User: The target is an Actinomycetes RelE/ParE family toxin from a type II toxin-antitoxin system: MPERQIRFPEQAWQQVEALPQRLRWTVQRAIFHLLDEPVPTLADPFPPGDPLPGAYELHLPADGVTIWYVVTPHDGNEVISIQLVRVDT

The starting minibinder is: MSEEIEEVLEEIIEILDEADDDNIEKVVEKVEEILEDQVKKFKKGKIDIEDVKDLADYIALFLFMGGGTSTKLMREVVELLDEMLDEVEEEEED

Modelled complex:
Amino acid sequence: MPERQIRFPEQAWQQVEALPQRLRWTVQRAIFHLLDEPVPTLADPFPPGDPLPGAYELHLPADGVTIWYVVTPHDGNEVISIQLVRVDT
Amino acid sequence: MSEEIEEVLEEIIEILDEADDDNIEKVVEKVEEILEDQVKKFKKGKIDIEDVKDLADYIALFLFMGGGTSTKLMREVVELLDEMLDEVEEEEED
């Protein structure tokens, strides 16, 4: 089983920090879960219709949050780069 | 985040930064002791639930930002944070 890492660029990190406090832990747990299951059931290939390799959009519908991320191979392992975290309206 | 919680966060970050494959268990034990101390301060009313939640959130963000953080260390520390948050949330309900 490949070892996985999370990359959290500053822009995405700032978006998590800006969430209402009640959502921050839930979102971080969902991101942490990607280490075990990089393409969970609620993740769709992104963009719709013409997806980029390894690009996904994770939906947290109960919380109204969407997370865009990319899974990239690296030396027989995988890097999960969080690209955007936003509150759905 | 209060100045007191910022100092606790900095201490925990320094401890986590020293972790490697050989000392993960000791590092986790040190972090656990510090977190247990924060729960005690919360029960005494010295810090509030928002302070505890901020502490957990920023520790988790540090773990995710750290390129050298092992998955094993991350799993262990996140479990400690879950336990801490569960405990303080139960106390707040009372």
């Amino acid at each position: 089983m490949p070892e996985r890492q999370i990359r959290f660029p500053e822009q995405a990190w700032q978006q998590v920090e800006a969430l209402p406090q009640r959502l921050r832990w839930t979102v971080q747990r969902a991101i942490f879960h990607l280490l075990d299951e990089p393409v969970p059931t609620l993740a769709d290939p992104f963009p719709p219709g013409d997806p980029l390799p390894g690009a996904y959009e994770l939906h947290l519908p109960a919380d109204g949050v969407t997370i865009w991320y990319v899974v990239t191979p690296h030396d027989g392992n995988e890097v999960i780069s969080i690209q955007l975290v936003r509150v759905d309206t | 985040m209060s100045e007191e919680i910022e100092e606790v966060l900095e201490e925990i970050i320094e401890i986590l930064d020293e972790a490697d494959d050989d000392n993960i268990e000791k590092v986790v034990e040190k972090v656990e002791e510090i977190l247990e101390d924060q729960v005690k301060k919360f029960k005494k009313g010295k810090i509030d639930i928002e302070d505890v939640k901020d502490l957990a959130d920023y520790i988790a963000l540090f773990l995710f930002m750290g390129g050298g953080t092992s998955t094993k260390l991350m799993r262990e520390v996140v479990e400690l944070l879950d336990e801490m948050l569960d405990e303080v949330e139960e106390e707040e309900e009372d």

Where do they meet?

Advisor: Binder helices 3 and 4 cover a mostly helical site, where the target's aromatic Trp13, Trp25 and Phe32 lie among polar Gln21, Arg24, Gln28 and Arg29. Every structure and binding outcome here is computed rather than measured.

User: Each mutant carries binder swaps made on the baseline, the best design so far. Classify the effect of p.Glu50Met, p.Leu61Phe and p.Leu81Phe together on binding.

Advisor: Predicted binding decreases. In the baseline, binder Glu50 touches target Gln21, Leu61 lies against target Trp13, Val16 and Gln28, and Leu81 meets target Trp25. The larger rings may fit poorly, but the mutant cannot be placed reliably, and no single swap can be blamed.

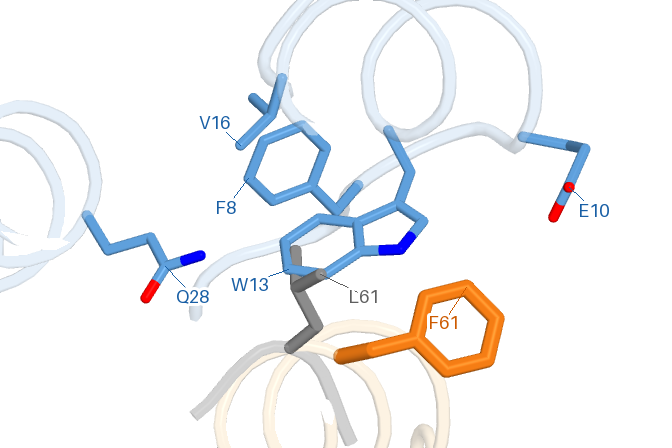
The p.Leu61Phe swap, with the old side chain gray, the new one orange, and target residues including Trp13, Val16 and Gln28 blue. Throughout, dashed lines are the polar contacts of just the one model drawn; the text counts only contacts that most of the models share.

User: Is p.Ala60Leu tolerated without loss of affinity?

Advisor: Yes, and predicted affinity even improves. Alanine on helix 3 reaches only target Trp25, while leucine also reaches Gln28, probably filling spare room with nonpolar surface. This mutant becomes the baseline.

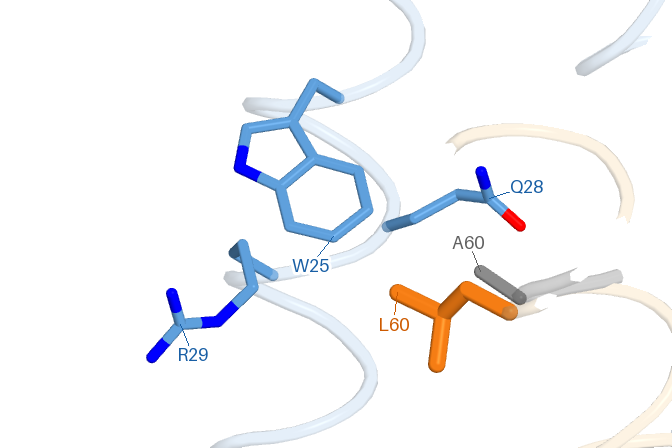
The p.Ala60Leu swap beside target Trp25, Gln28 and Arg29.

User: How do p.Glu50Asp, p.Leu60Ile and p.Met65Thr together affect the bound state?

Advisor: The modelled bound state is greatly destabilised. The original side chains touch target Gln21, Trp25 with Gln28, and Trp13, respectively. Shorter or differently branched replacements may miss those partners, but no dependable structure emerges, and their effects cannot be separated.

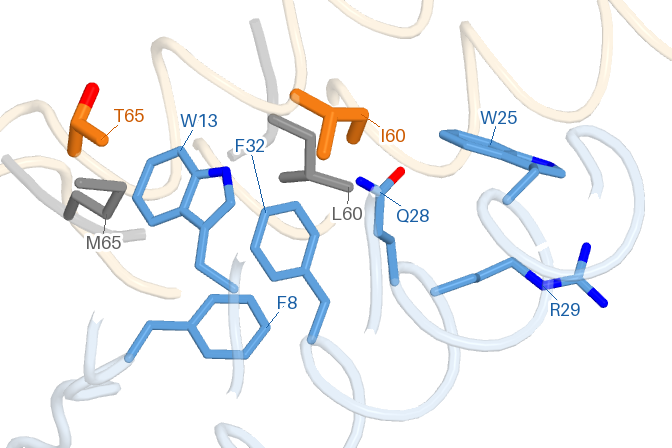
The p.Leu60Ile and p.Met65Thr swaps with target Trp13, Trp25 and Gln28.

User: How does p.Phe64Ile fare against the baseline?

Advisor: It is predicted to fare far worse. The binder's ring on helix 3 nestles among target Ile6, Phe8, Gln28, Ile31 and Phe32. Isoleucine may underfill that largely hydrophobic patch in this baseline, although its placement is uncertain.

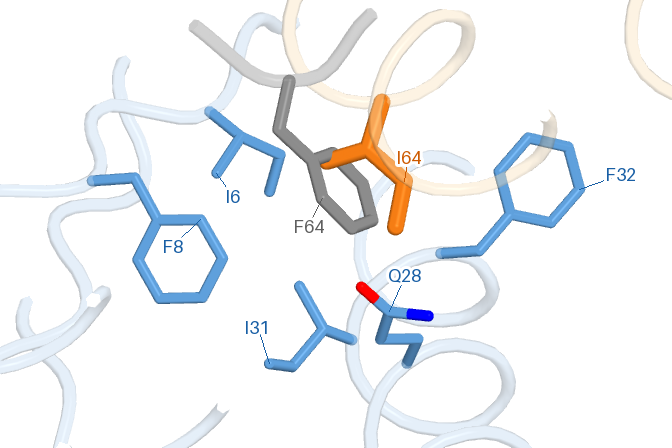
The p.Phe64Ile swap among target Ile6, Phe8, Ile31 and Phe32.

User: Is binding worse or better with p.Asp82Asn?

Advisor: Much worse, by prediction. Binder Asp82 on helix 4 hydrogen-bonds to target Trp25 and forms a salt bridge with Arg29. Asparagine is similar in size but neutral, suggesting that the charge matters, though the mutant yields no trustworthy complex to inspect.

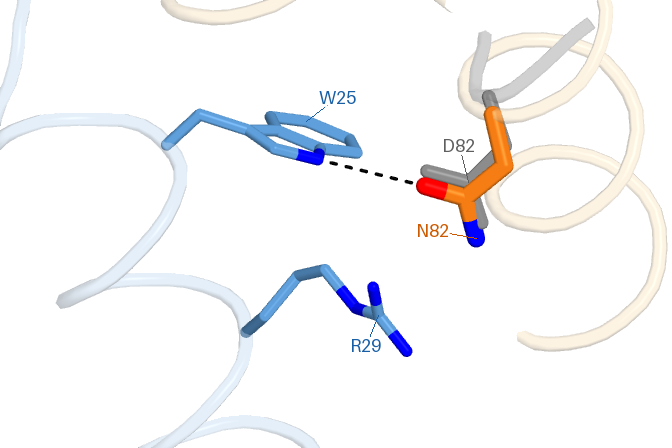
The p.Asp82Asn swap beside target Trp25 and Arg29.

User: Characterise the binding outcome of p.Val78Ala.

Advisor: Predicted binding is severely impaired. Binder Val78 on helix 4 rests against target Arg29 and Phe32. The mutant's arrangement is unresolved, but trimming valine to alanine plausibly leaves a gap.

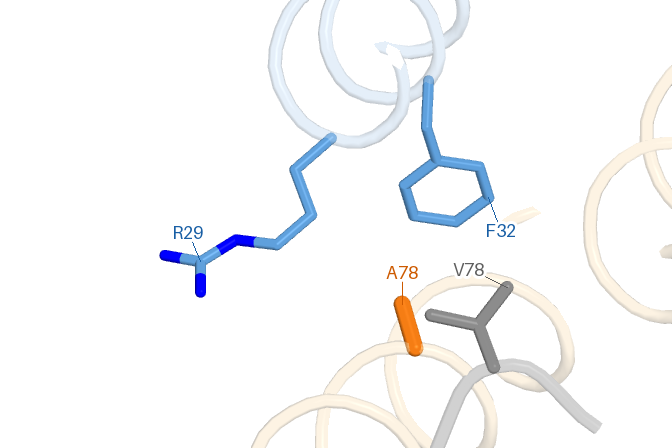
The p.Val78Ala swap beside target Arg29 and Phe32.

User: Does p.Leu60Lys leave binding increased, decreased or unchanged?

Advisor: Sharply decreased in the predictions. Binder Leu60 sits against target Trp25 and Gln28. Lysine would probably bury a positive charge near target Arg29, though no convincing bound arrangement is found.

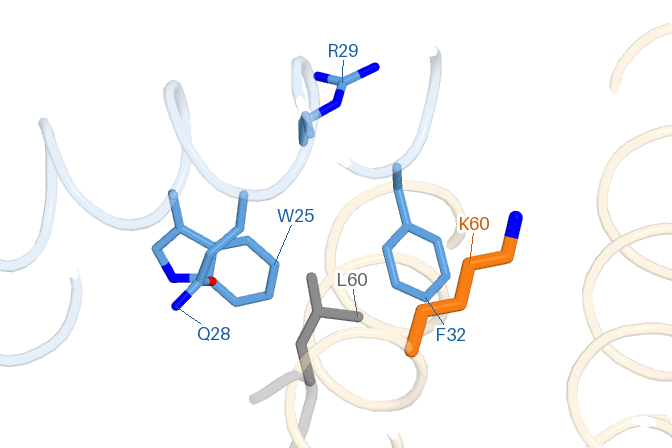
The p.Leu60Lys swap with target Trp25, Gln28, Arg29 and Phe32.

User: Is p.Leu85Gly tolerated without loss of affinity?

Advisor: No, a large loss is expected. Binder Leu85 helps cover target Trp25. Glycine removes that side chain and may also loosen helix 4; how this mutant would dock is unclear.

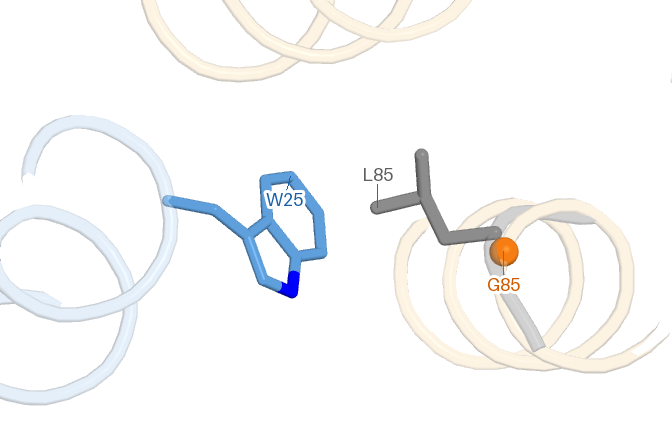
The p.Leu85Gly mutant laid onto the baseline's pose, beside target Trp25.

User: How would you characterise the joint impact of p.Lys53Tyr, p.Phe64Ile and p.Met74Lys on the bound state?

Advisor: The computed bound state is stabilised, and all three enter the baseline. On helix 3, binder Lys53 touches only target Gln21, whereas tyrosine also reaches Arg22 and Trp25. Binder Ile64 keeps phenylalanine's partners except target Phe8, which binder Met65 picks up. On helix 4, binder Lys74 meets target Phe32 as methionine does. Binder Leu60 also gains target Arg29 and Phe32.

Since p.Phe64Ile alone does far worse, its effect appears to depend on its companions. Tyrosine's broader packing may compensate, but no mutant isolates it.

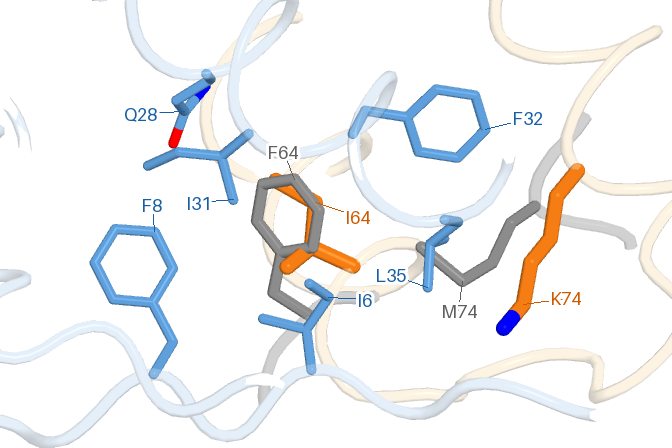
The p.Phe64Ile and p.Met74Lys swaps with target Ile6, Phe8, Ile31 and Phe32.

User: How does p.Tyr58Arg fare?

Advisor: About equally in the predictions, so the baseline stays. Binder Tyr58 on helix 3 touches target Trp13 and hydrogen-bonds to Glu17, while arginine finds no lasting partner. Those contacts seem dispensable.

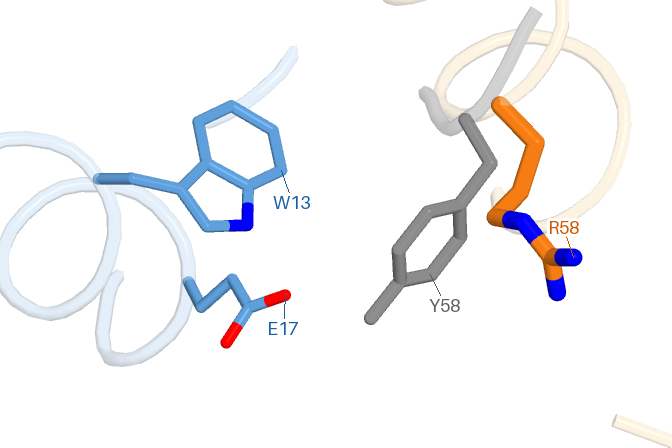
The p.Tyr58Arg swap with target Trp13 and Glu17.

User: Is binding worse or better with p.Asp57Asn?

Advisor: Far better, as modelled, and the swap joins the baseline. Binder Asp57 on helix 3 forms a salt bridge with target Arg24. Asparagine instead lies against target Arg24 and Trp25 and hydrogen-bonds to the backbone of Gln21 and Trp25. Its amide can donate hydrogen bonds as well as accept them, which may outweigh losing both that salt bridge and the one from binder Asp54.

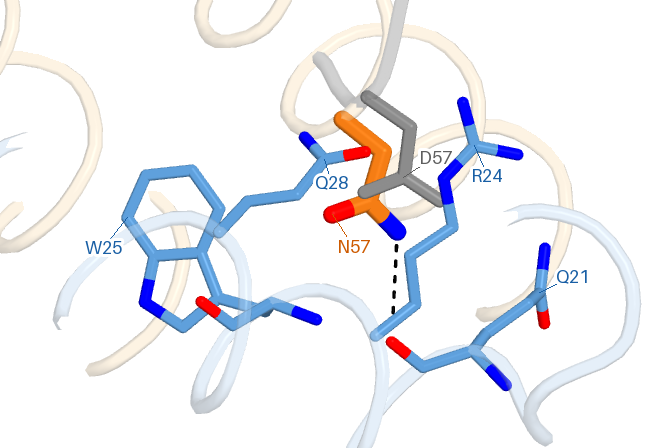
The p.Asp57Asn swap among target Gln21, Arg24, Trp25 and Gln28.

User: Characterise the binding outcome of p.Leu61Gly.

Advisor: Predicted binding is essentially unchanged, and leucine stays. Binder Leu61 on helix 3 leans on target Trp13, while glycine only grazes Trp13 and Gln28. Binder Met65 gains contact with target Trp13, perhaps compensating.

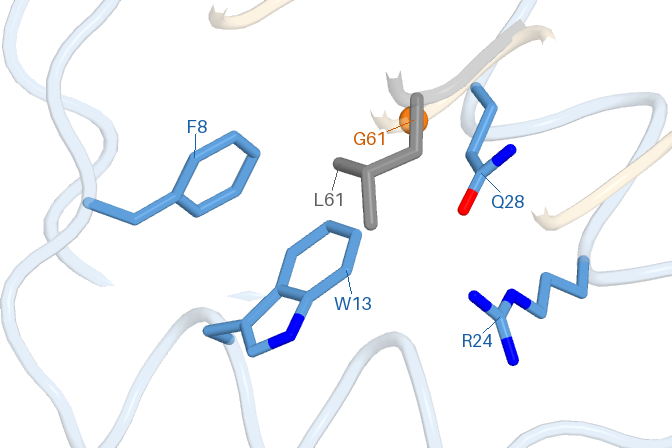
The p.Leu61Gly swap with target Phe8, Trp13 and Gln28.

User: Classify the effect of p.Leu16Ile on binding.

Advisor: About unchanged, by prediction, so it is not kept. Binder position 16 lies on helix 1, where neither side chain makes sustained contact with the target.

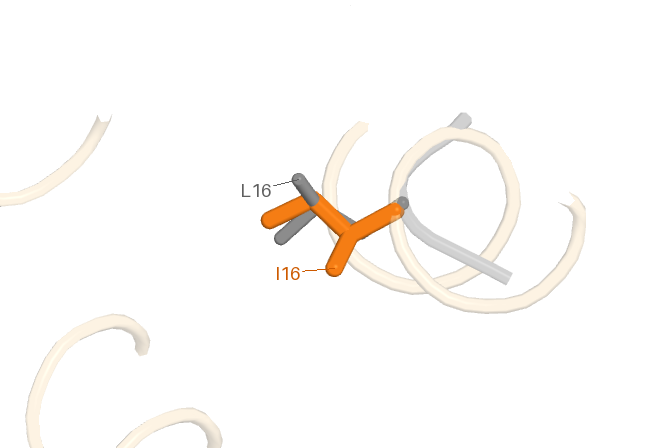
The p.Leu16Ile swap, with no target residue near enough to draw.

User: Is p.Asn57His tolerated without loss of affinity?

Advisor: No, predicted affinity falls steeply. Histidine hydrogen-bonds to target Glu17 and Gln28 but gives up asparagine's bonds to the target backbone. Binder Glu50 and Asp54 also let go of target Gln21. The ring probably cannot reproduce the smaller amide's geometry.

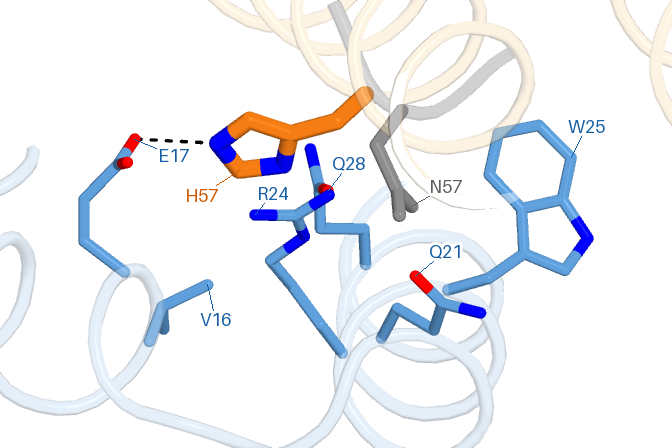
The p.Asn57His swap among target Glu17, Gln21, Arg24, Trp25 and Gln28.

User: What is the impact of p.Leu61Met on the bound state?

Advisor: The modelled bound state is practically unaltered, so the baseline stands. Methionine keeps leucine's contact with target Trp13 and adds Phe8 and Gln28. Together with the glycine mutant, this suggests that packing here contributes little.

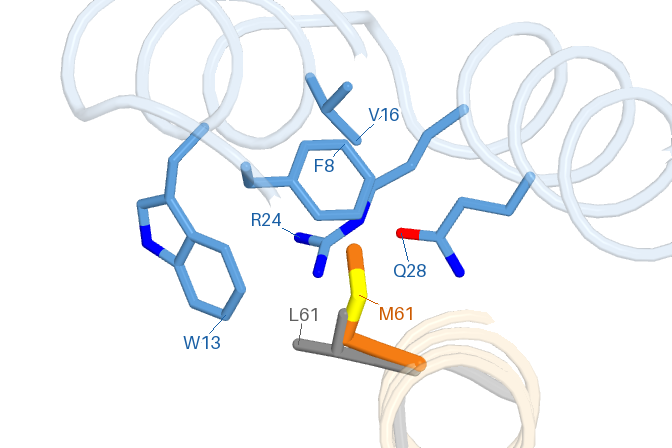
The p.Leu61Met swap with target Phe8, Trp13 and Gln28.

User: How does the mutant combining p.Leu60Phe, p.Leu61Asp and p.Glu89Pro fare?

Advisor: It is predicted to fare far worse. Binder Phe60 keeps target Trp25, Gln28 and Phe32 but loses Arg29. Binder Asp61 still touches target Trp13, yet brings its negative charge near Glu17. Proline removes binder Glu89's salt bridge to target Arg22 and may distort helix 4. Any of these could contribute.

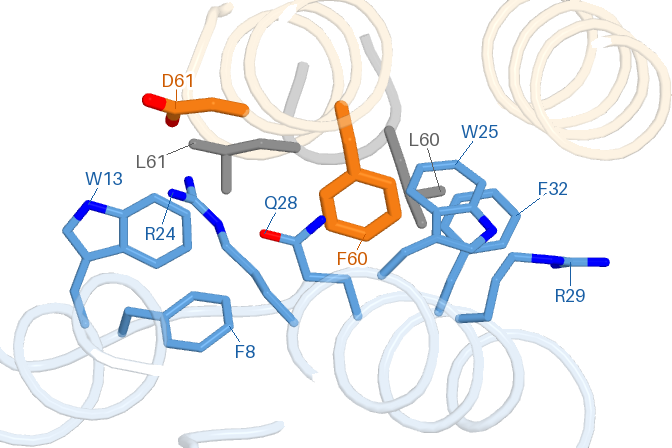
The p.Leu60Phe and p.Leu61Asp swaps with target Trp13, Trp25, Arg29 and Phe32.

User: Which design is best overall?

Advisor: The baseline carrying p.Lys53Tyr, p.Asp57Asn, p.Ala60Leu, p.Phe64Ile and p.Met74Lys has a confidently modelled interface and is predicted to bind far better than the start: MSEEIEEVLEEIIEILDEADDDNIEKVVEKVEEILEDQVKKFKKGKIDIEDVYDLANYILLFLIMGGGTSTKLKREVVELLDEMLDEVEEEEED

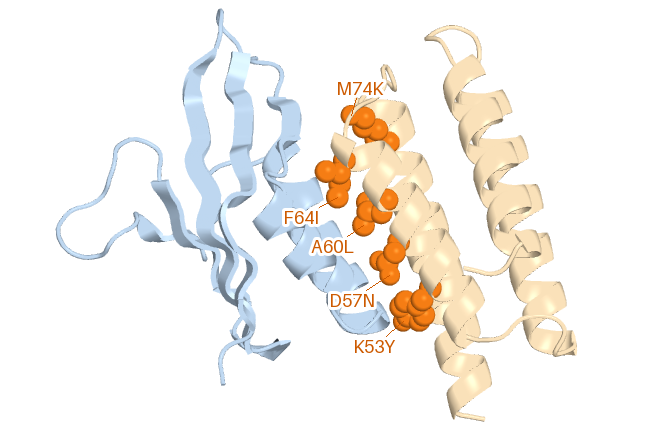
The whole final complex, with the target pale blue, the binder pale orange and side chains that differ from the start as orange spheres.

User: What does this target want from a binder?

Advisor: The predictions favor close packing around target Trp25 and Phe32, supported by well-placed polar groups. On binder helix 3, that means leucine at 60 and asparagine at 57, whose amide reaches the target backbone. Binder Tyr53, Ile64 and Lys74 are supported only as a set. On helix 4, they favor nonpolar Val78 and Leu85, plus a negative Asp82 facing target Trp25 and Arg29.

Binder position 58 accepts arginine, and 61 accepts glycine or methionine, although phenylalanine and aspartate at 61 appear only in losing combinations. The predictions argue against lysine at binder position 60, histidine at 57, isoleucine at 64 on its own, trimming 78 or 85, and neutralising 82.